The target was a histidine phosphatase family protein from Deinococcus.

Target sequence: MTDQTLTLHLVRHAPSAPNAERRYPRADEDAPLTPKGEALARTLKLPMHALAYTSPSVRAQRTAQLAGFISPELTPALAEANFGVMAGRTWAELERVYANLPWHWTRALSDPTLAFGPPQGETGRDFHARIQAWLGRLPGTGEVVAFTHAGPIHAALRLTVGIKAVETPPCTVVTLKCGSGEWWLAGMKTPN

Starting minibinder sequence: GYALSLEEDNGDVLIVPTDPDKDFDPEKVKIKNIKSVKLKEKKSEEGDSSTVILKTKKGKTYTFFFPPSPTYHANLLGLKELVEKVKAAN

Predicted starting complex, target first:
Amino acid sequence: MTDQTLTLHLVRHAPSAPNAERRYPRADEDAPLTPKGEALARTLKLPMHALAYTSPSVRAQRTAQLAGFISPELTPALAEANFGVMAGRTWAELERVYANLPWHWTRALSDPTLAFGPPQGETGRDFHARIQAWLGRLPGTGEVVAFTHAGPIHAALRLTVGIKAVETPPCTVVTLKCGSGEWWLAGMKTPN
Amino acid sequence: GYALSLEEDNGDVLIVPTDPDKDFDPEKVKIKNIKSVKLKEKKSEEGDSSTVILKTKKGKTYTFFFPPSPTYHANLLGLKELVEKVKAAN
Repeated sequence: MTDQTLTLHLVRHAPSAPNAERRYPRADEDAPLTPKGEALARTLKLPMHALAYTSPSVRAQRTAQLAGFISPELTPALAEANFGVMAGRTWAELERVYANLPWHWTRALSDPTLAFGPPQGETGRDFHARIQAWLGRLPGTGEVVAFTHAGPIHAALRLTVGIKAVETPPCTVVTLKCGSGEWWLAGMKTPN
Repeated sequence: GYALSLEEDNGDVLIVPTDPDKDFDPEKVKIKNIKSVKLKEKKSEEGDSSTVILKTKKGKTYTFFFPPSPTYHANLLGLKELVEKVKAAN
């Protein structure tokens, strides 16, 4: 008898205009995909039978639609981190205004145990808690596809397999598996 | 292409092939089997980036690029931790 496993595919939404500017995303800004981003999303090859979830953002929902998922479950837990005062700015702009504080905010937001983060944003604890709760609601077997952002993908990797550094360009698909209560990284695919 | 990751609890570095046309497993390299990790940072008004050169004690070399992005500085914290762990293991 084969042990039951869950296969989870985490997909970073396709390119939108703010990604090209290297600015931290704003919670109230929901830019559409670029034409190149729409073309790239159409190339995604994902299991069509999978249960599908998506961040509520327009860019994540559009990526899901273009990949062939017409009714993914809207999932606020998969929204990008709330960067607070960092939003809309580049790192250089942040350093100019706040000196070394952006390092402390970044460290805190990346740590699931810290009740600290960028002012007006999420704490590391709260950010990771919503991702962890969502992971805990997933079925114990079968396939799941989730369209989300870089932050939630990094948080999920941190919570499941302890990964602390990974480059995940737009349309990257990270595949995690869970069996007998243990997670492992099964693969990563980036667009060519 | 390759993705770099660090599993803190196991002390492994995962090197994950990112070629969509090839089907192979992630390669695990234990920290103790890494000869060096060189982190070359480039600061720029248009975005910070880094090149990471990882050499194993068996002579393999892996090169990774971390481009400008909103996740870059979080990744850099993890990369600096890897550098320190390799240094401590040697």

All structures and binding effects described here were computed rather than measured.

In the first step, E to R at binder position 8 was a neutral change for predicted binding. This loop glutamate had rested against target K164. The arginine lay against target V161 instead, hydrogen-bonding to its backbone, while its own backbone bonded to that of target G162. The exchange of partners apparently brought no net benefit, and the starting design remained the running best.

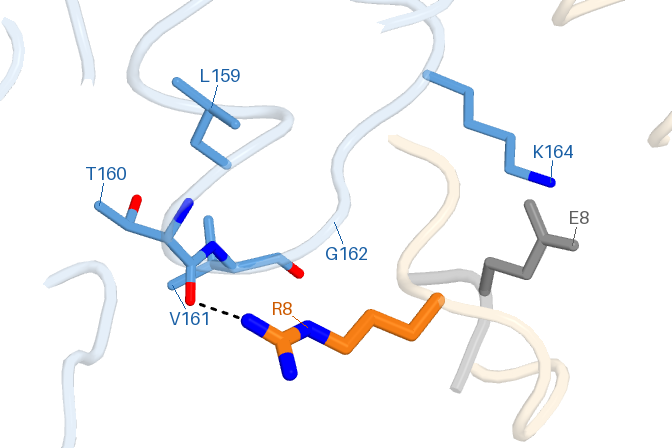
E to R at binder position 8, with the old side chain in gray, the new one in orange and target residues, including V161, G162 and K164, in blue. In every panel, a dashed line is a polar contact in that particular model; the discussion ignores those that don't recur across predictions.

The next step evaluated L to I at position 14, and this binder was predicted to bind about as strongly as the running best. The leucine, in strand 2, had only grazed target I163 and L185, whereas isoleucine settled against L185. The swap preserved size and hydrophobicity, which may explain why it mattered little. It was not kept.

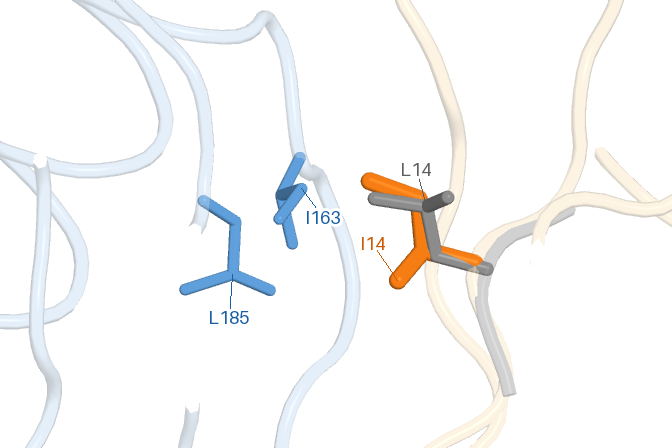
L to I at binder position 14, with target I163 and L185.

Together, L to G at position 6 and H to F at position 73 seemed to leave predicted affinity where it was. In strand 1, glycine lost the backbone hydrogen bond to target K164. In the helix, phenylalanine stayed against target W91 and W103 but could not reproduce the histidine's hydrogen bond to W91. An aromatic ring may have been enough beside these tryptophans, although the mutations were not tested separately. Neither was retained.

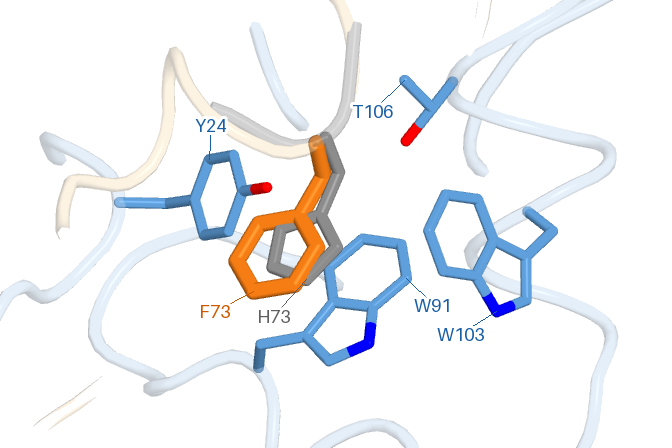
H to F at binder position 73, with target Y24, W91, W103 and T106.

With P to D at position 70, the binder's modelled hold on the target was neither tighter nor looser. The loop proline had nestled against target Y24 and P25, and aspartate gave this up for a salt bridge with target R12. The charge pairing plausibly made up for the lost ring contacts. Proline stayed.

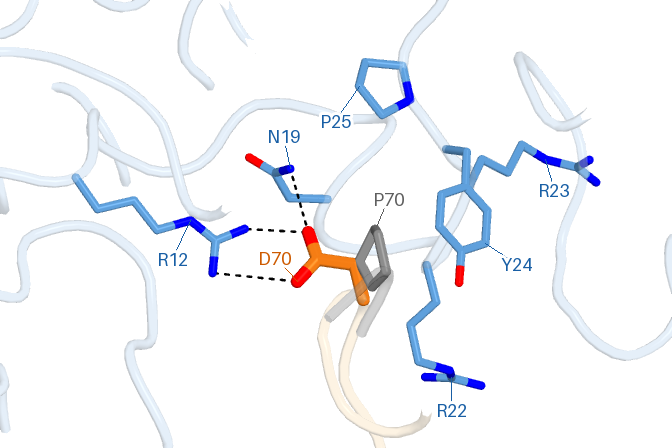
P to D at binder position 70, with target residues including R12, Y24 and P25.

What T to N at position 18 did, essentially, was leave predicted binding as it was. The loop threonine had leaned on target T190, and the asparagine hydrogen-bonded to it. New hydrogen bonds also appeared near the binder's N terminus, while binder E45 lost its salt bridge with target R96. These shifts may have offset one another, and the mutation was set aside.

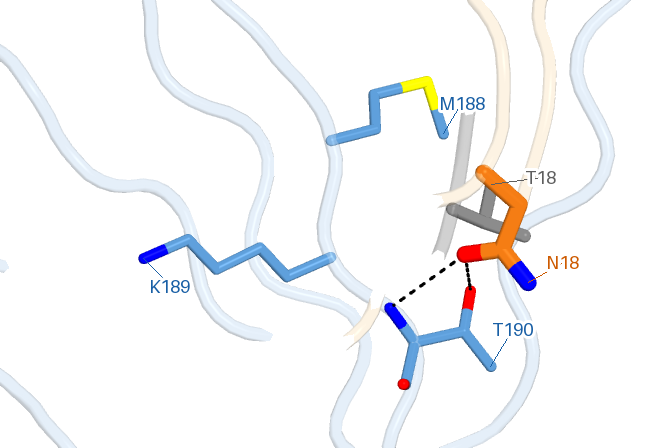
T to N at binder position 18, with target M188, K189 and T190.

Introduced into the helix, L to W at position 76 was neutral for computed binding. Both side chains lay against target W103. The larger indole reached no additional target residue, suggesting that leucine already supplied the useful hydrophobic contact. The running best was unchanged.

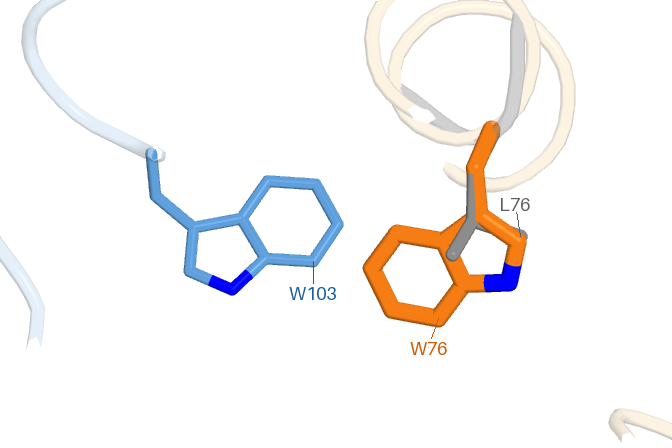
L to W at binder position 76, with target W103.

A binder carrying E to Q at position 45 was expected to bind about as well as the running best. The loop glutamate had formed a salt bridge with target R96, whereas the uncharged glutamine merely brushed target R22. That bridge probably contributed little, as is common for charge pairs exposed to water. The mutation was not carried forward.

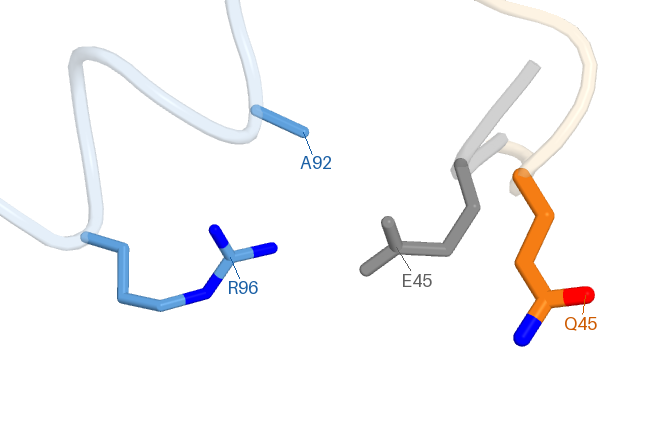
E to Q at binder position 45, with target A92 and R96.

It appeared that P to S at position 68 left modelled affinity unchanged. This loop proline had made no lasting contact with the target, and serine came only marginally within reach of target R22. The position seemed too peripheral for the new hydroxyl to matter, and proline was retained.

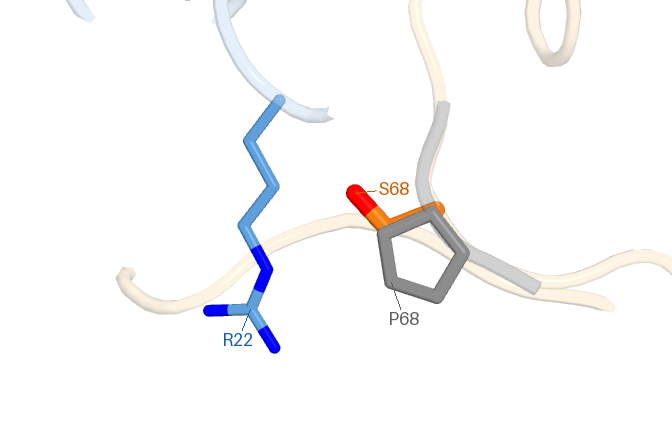
P to S at binder position 68, with target R22.

The following step combined T to V at position 18 with F to K at position 65, and the predicted hold neither tightened nor loosened. Valine, close to threonine in shape, preserved the contact with target T190. In strand 6, lysine only skimmed target E167, as phenylalanine had, so the opposite charges yielded no salt bridge. Both mutations were dropped.

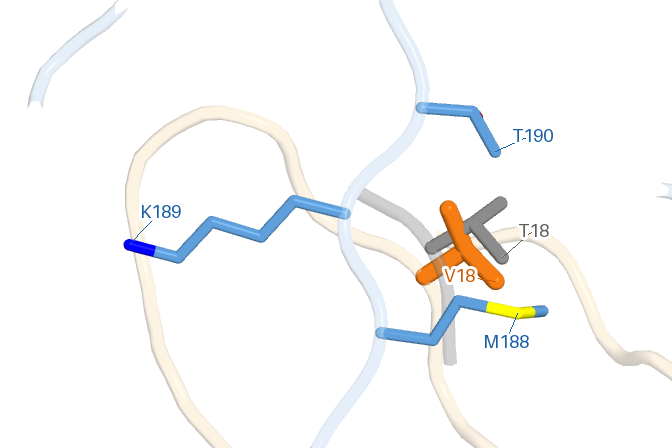
T to V at binder position 18, with target M188, K189 and T190.

In effect, T to S at position 18 with E to D at position 45 left computed binding as it was. Serine replaced threonine's packing against target T190 with hydrogen bonding to that residue, including its backbone. Aspartate kept glutamate's charge but, perhaps for lack of reach, lost the bridge to target R96 and found no stable partner. Neither mutation was adopted.

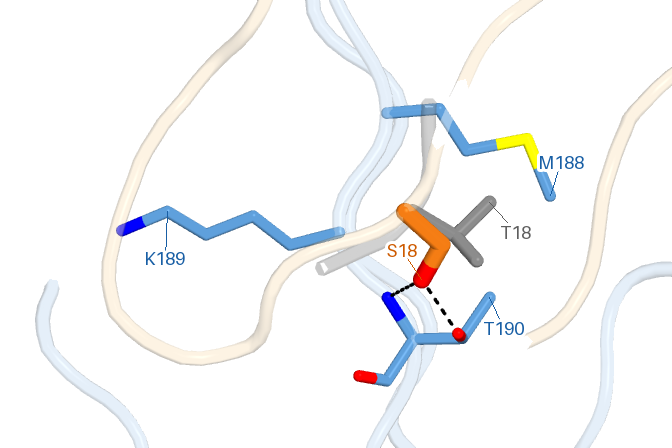
T to S at binder position 18, with target M188, K189 and T190.

Placed in the same running best, T to L at position 18 was a neutral change for predicted binding. Leucine extended the contact from target T190 to M188, while binder E45 lost its bridge to target R96. Polar and hydrophobic residues had fared alike at position 18, suggesting a tolerant site. Threonine remained.

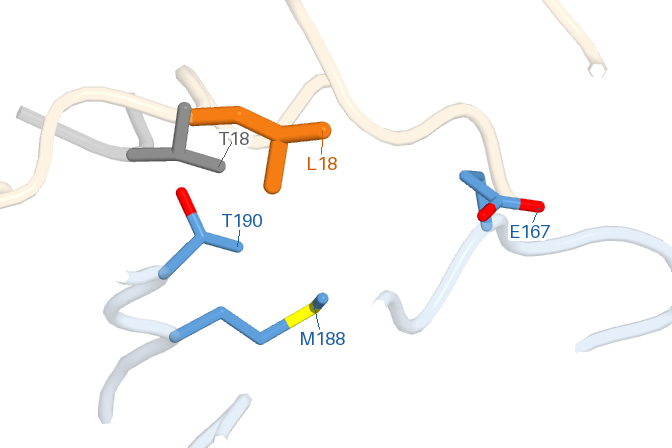
T to L at binder position 18, with target E167, M188 and T190.

When F to Y at position 66 was evaluated, the binder was modelled to bind about as strongly as the running best. Either ring, projecting from strand 6, sat against target V166 and E167. The added hydroxyl found no hydrogen-bond partner on the target, so the ring itself probably provided what this site needed. The starting design was still the running best.

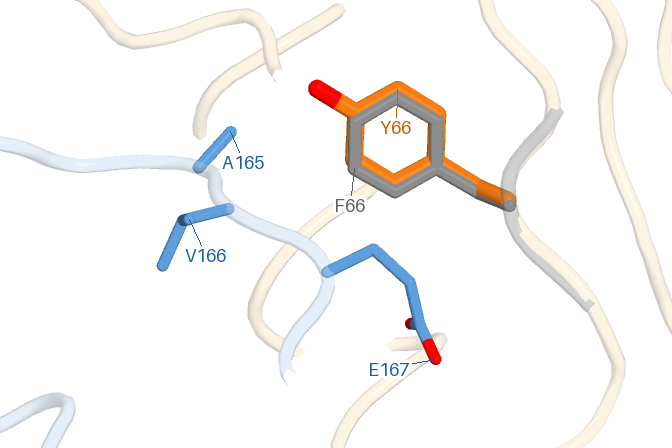
F to Y at binder position 66, with target A165, V166 and E167.

Made together, S to A at position 5 and E to R at position 7 appeared to leave predicted affinity higher. Both lay in strand 1. Serine had contacted target I163, while alanine touched both I163 and V166, and the neighbouring binder L6 came to rest against target K164. Binder L79 lost its contact with target A165. Arginine, like the glutamate before it, only grazed target V161, G162 and I163. A methyl group may have suited the hydrophobic patch better than a hydroxyl, which is costly to bury without a partner. However, the charge reversal could have acted at longer range, and neither mutation could be credited alone. Both entered the new running best.

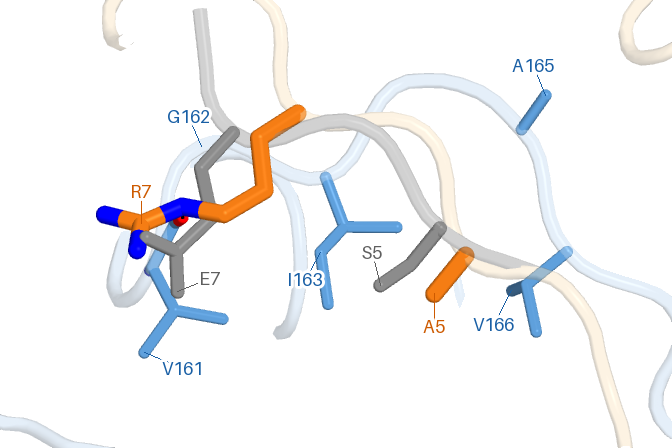
S to A at binder position 5 and E to R at position 7, with target V161, G162, I163, A165 and V166.

On that background, P to D at position 67 and L to H at position 77 made the computed hold neither tighter nor looser. The loop proline had rested on target E167. Aspartate hydrogen-bonded to it through the binder backbone but also brought a like charge close. In the helix, leucine had covered target W103, T106 and R107. Histidine stayed against W103 and R107 and hydrogen-bonded to their backbones and to T106. Repulsion and the cost of burying polar groups may have cancelled the new bonds. Neither mutation was kept.

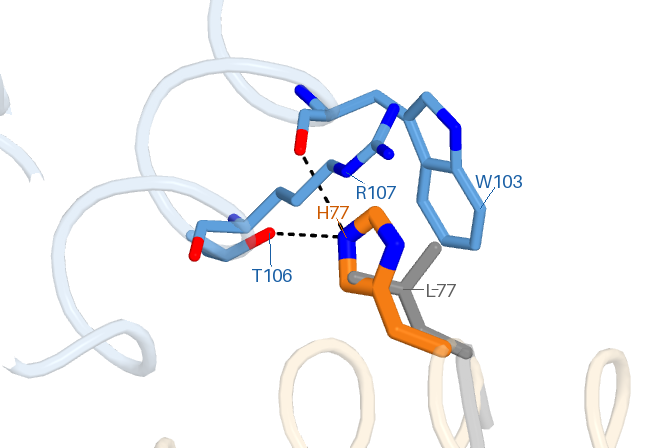
L to H at binder position 77, with target W103, T106 and R107.

What L to V at position 6 did was boost predicted binding. In the running best, this leucine lay against target K164 and A165 and shared backbone hydrogen bonds with them. Valine did the same, so the contacts did not explain the gain. One possibility was that valine, whose β-branched side chain favors an extended backbone, steadied strand 1 in its bound shape. The mutation was carried forward.

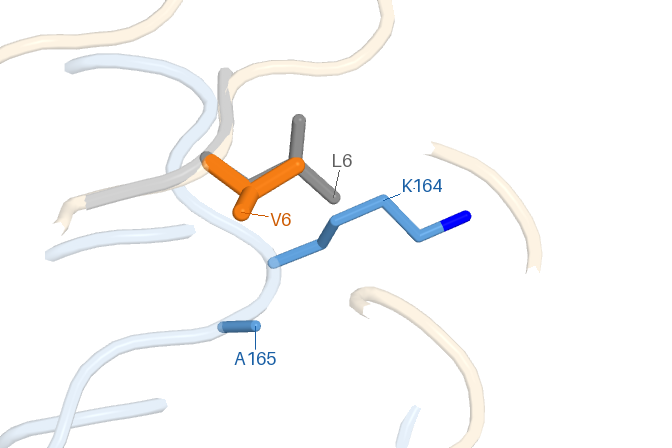
L to V at binder position 6, with target K164 and A165.

The best design overall combined S to A at position 5, E to R at position 7 and L to V at position 6, and was predicted to bind far better than the start.

Final sequence: GYALAVREDNGDVLIVPTDPDKDFDPEKVKIKNIKSVKLKEKKSEEGDSSTVILKTKKGKTYTFFFPPSPTYHANLLGLKELVEKVKAAN

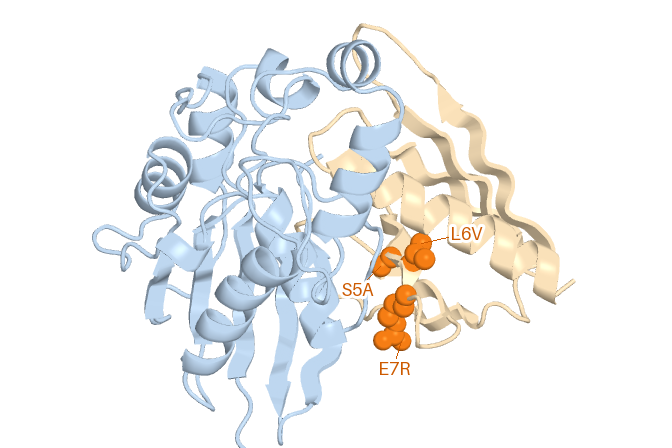
The whole final complex, with the target in pale blue, the binder in pale orange and side chains that differ from the start as orange spheres.

The predictions favored a binder strand paired backbone to backbone with target K164 and A165, and all the retained mutations lay in that strand. They favored valine over leucine at binder position 6, and a small nonpolar residue at position 5, against target I163 and V166, in combination with arginine at position 7.

The confidently modelled final interface also drew on nonpolar and aromatic side chains. Binder H73, L76 and L77 gathered around target W103, binder F66 met target V166 and E167, and binder A3 and V16 touched target M188. Among the polar contacts, binder N75 bonded to the backbone of target V166, and binder E81 paired with target K164, though neither was varied.

No step was predicted to weaken binding clearly, so the results mainly showed what to avoid relying on: extra bulk at binder positions 18 and 76, an unpartnered hydroxyl at 66, or new hydrogen bonds that came with an acidic residue beside target E167. The predictions favored refining the paired strand while keeping nonpolar or aromatic side chains against the target's tryptophans.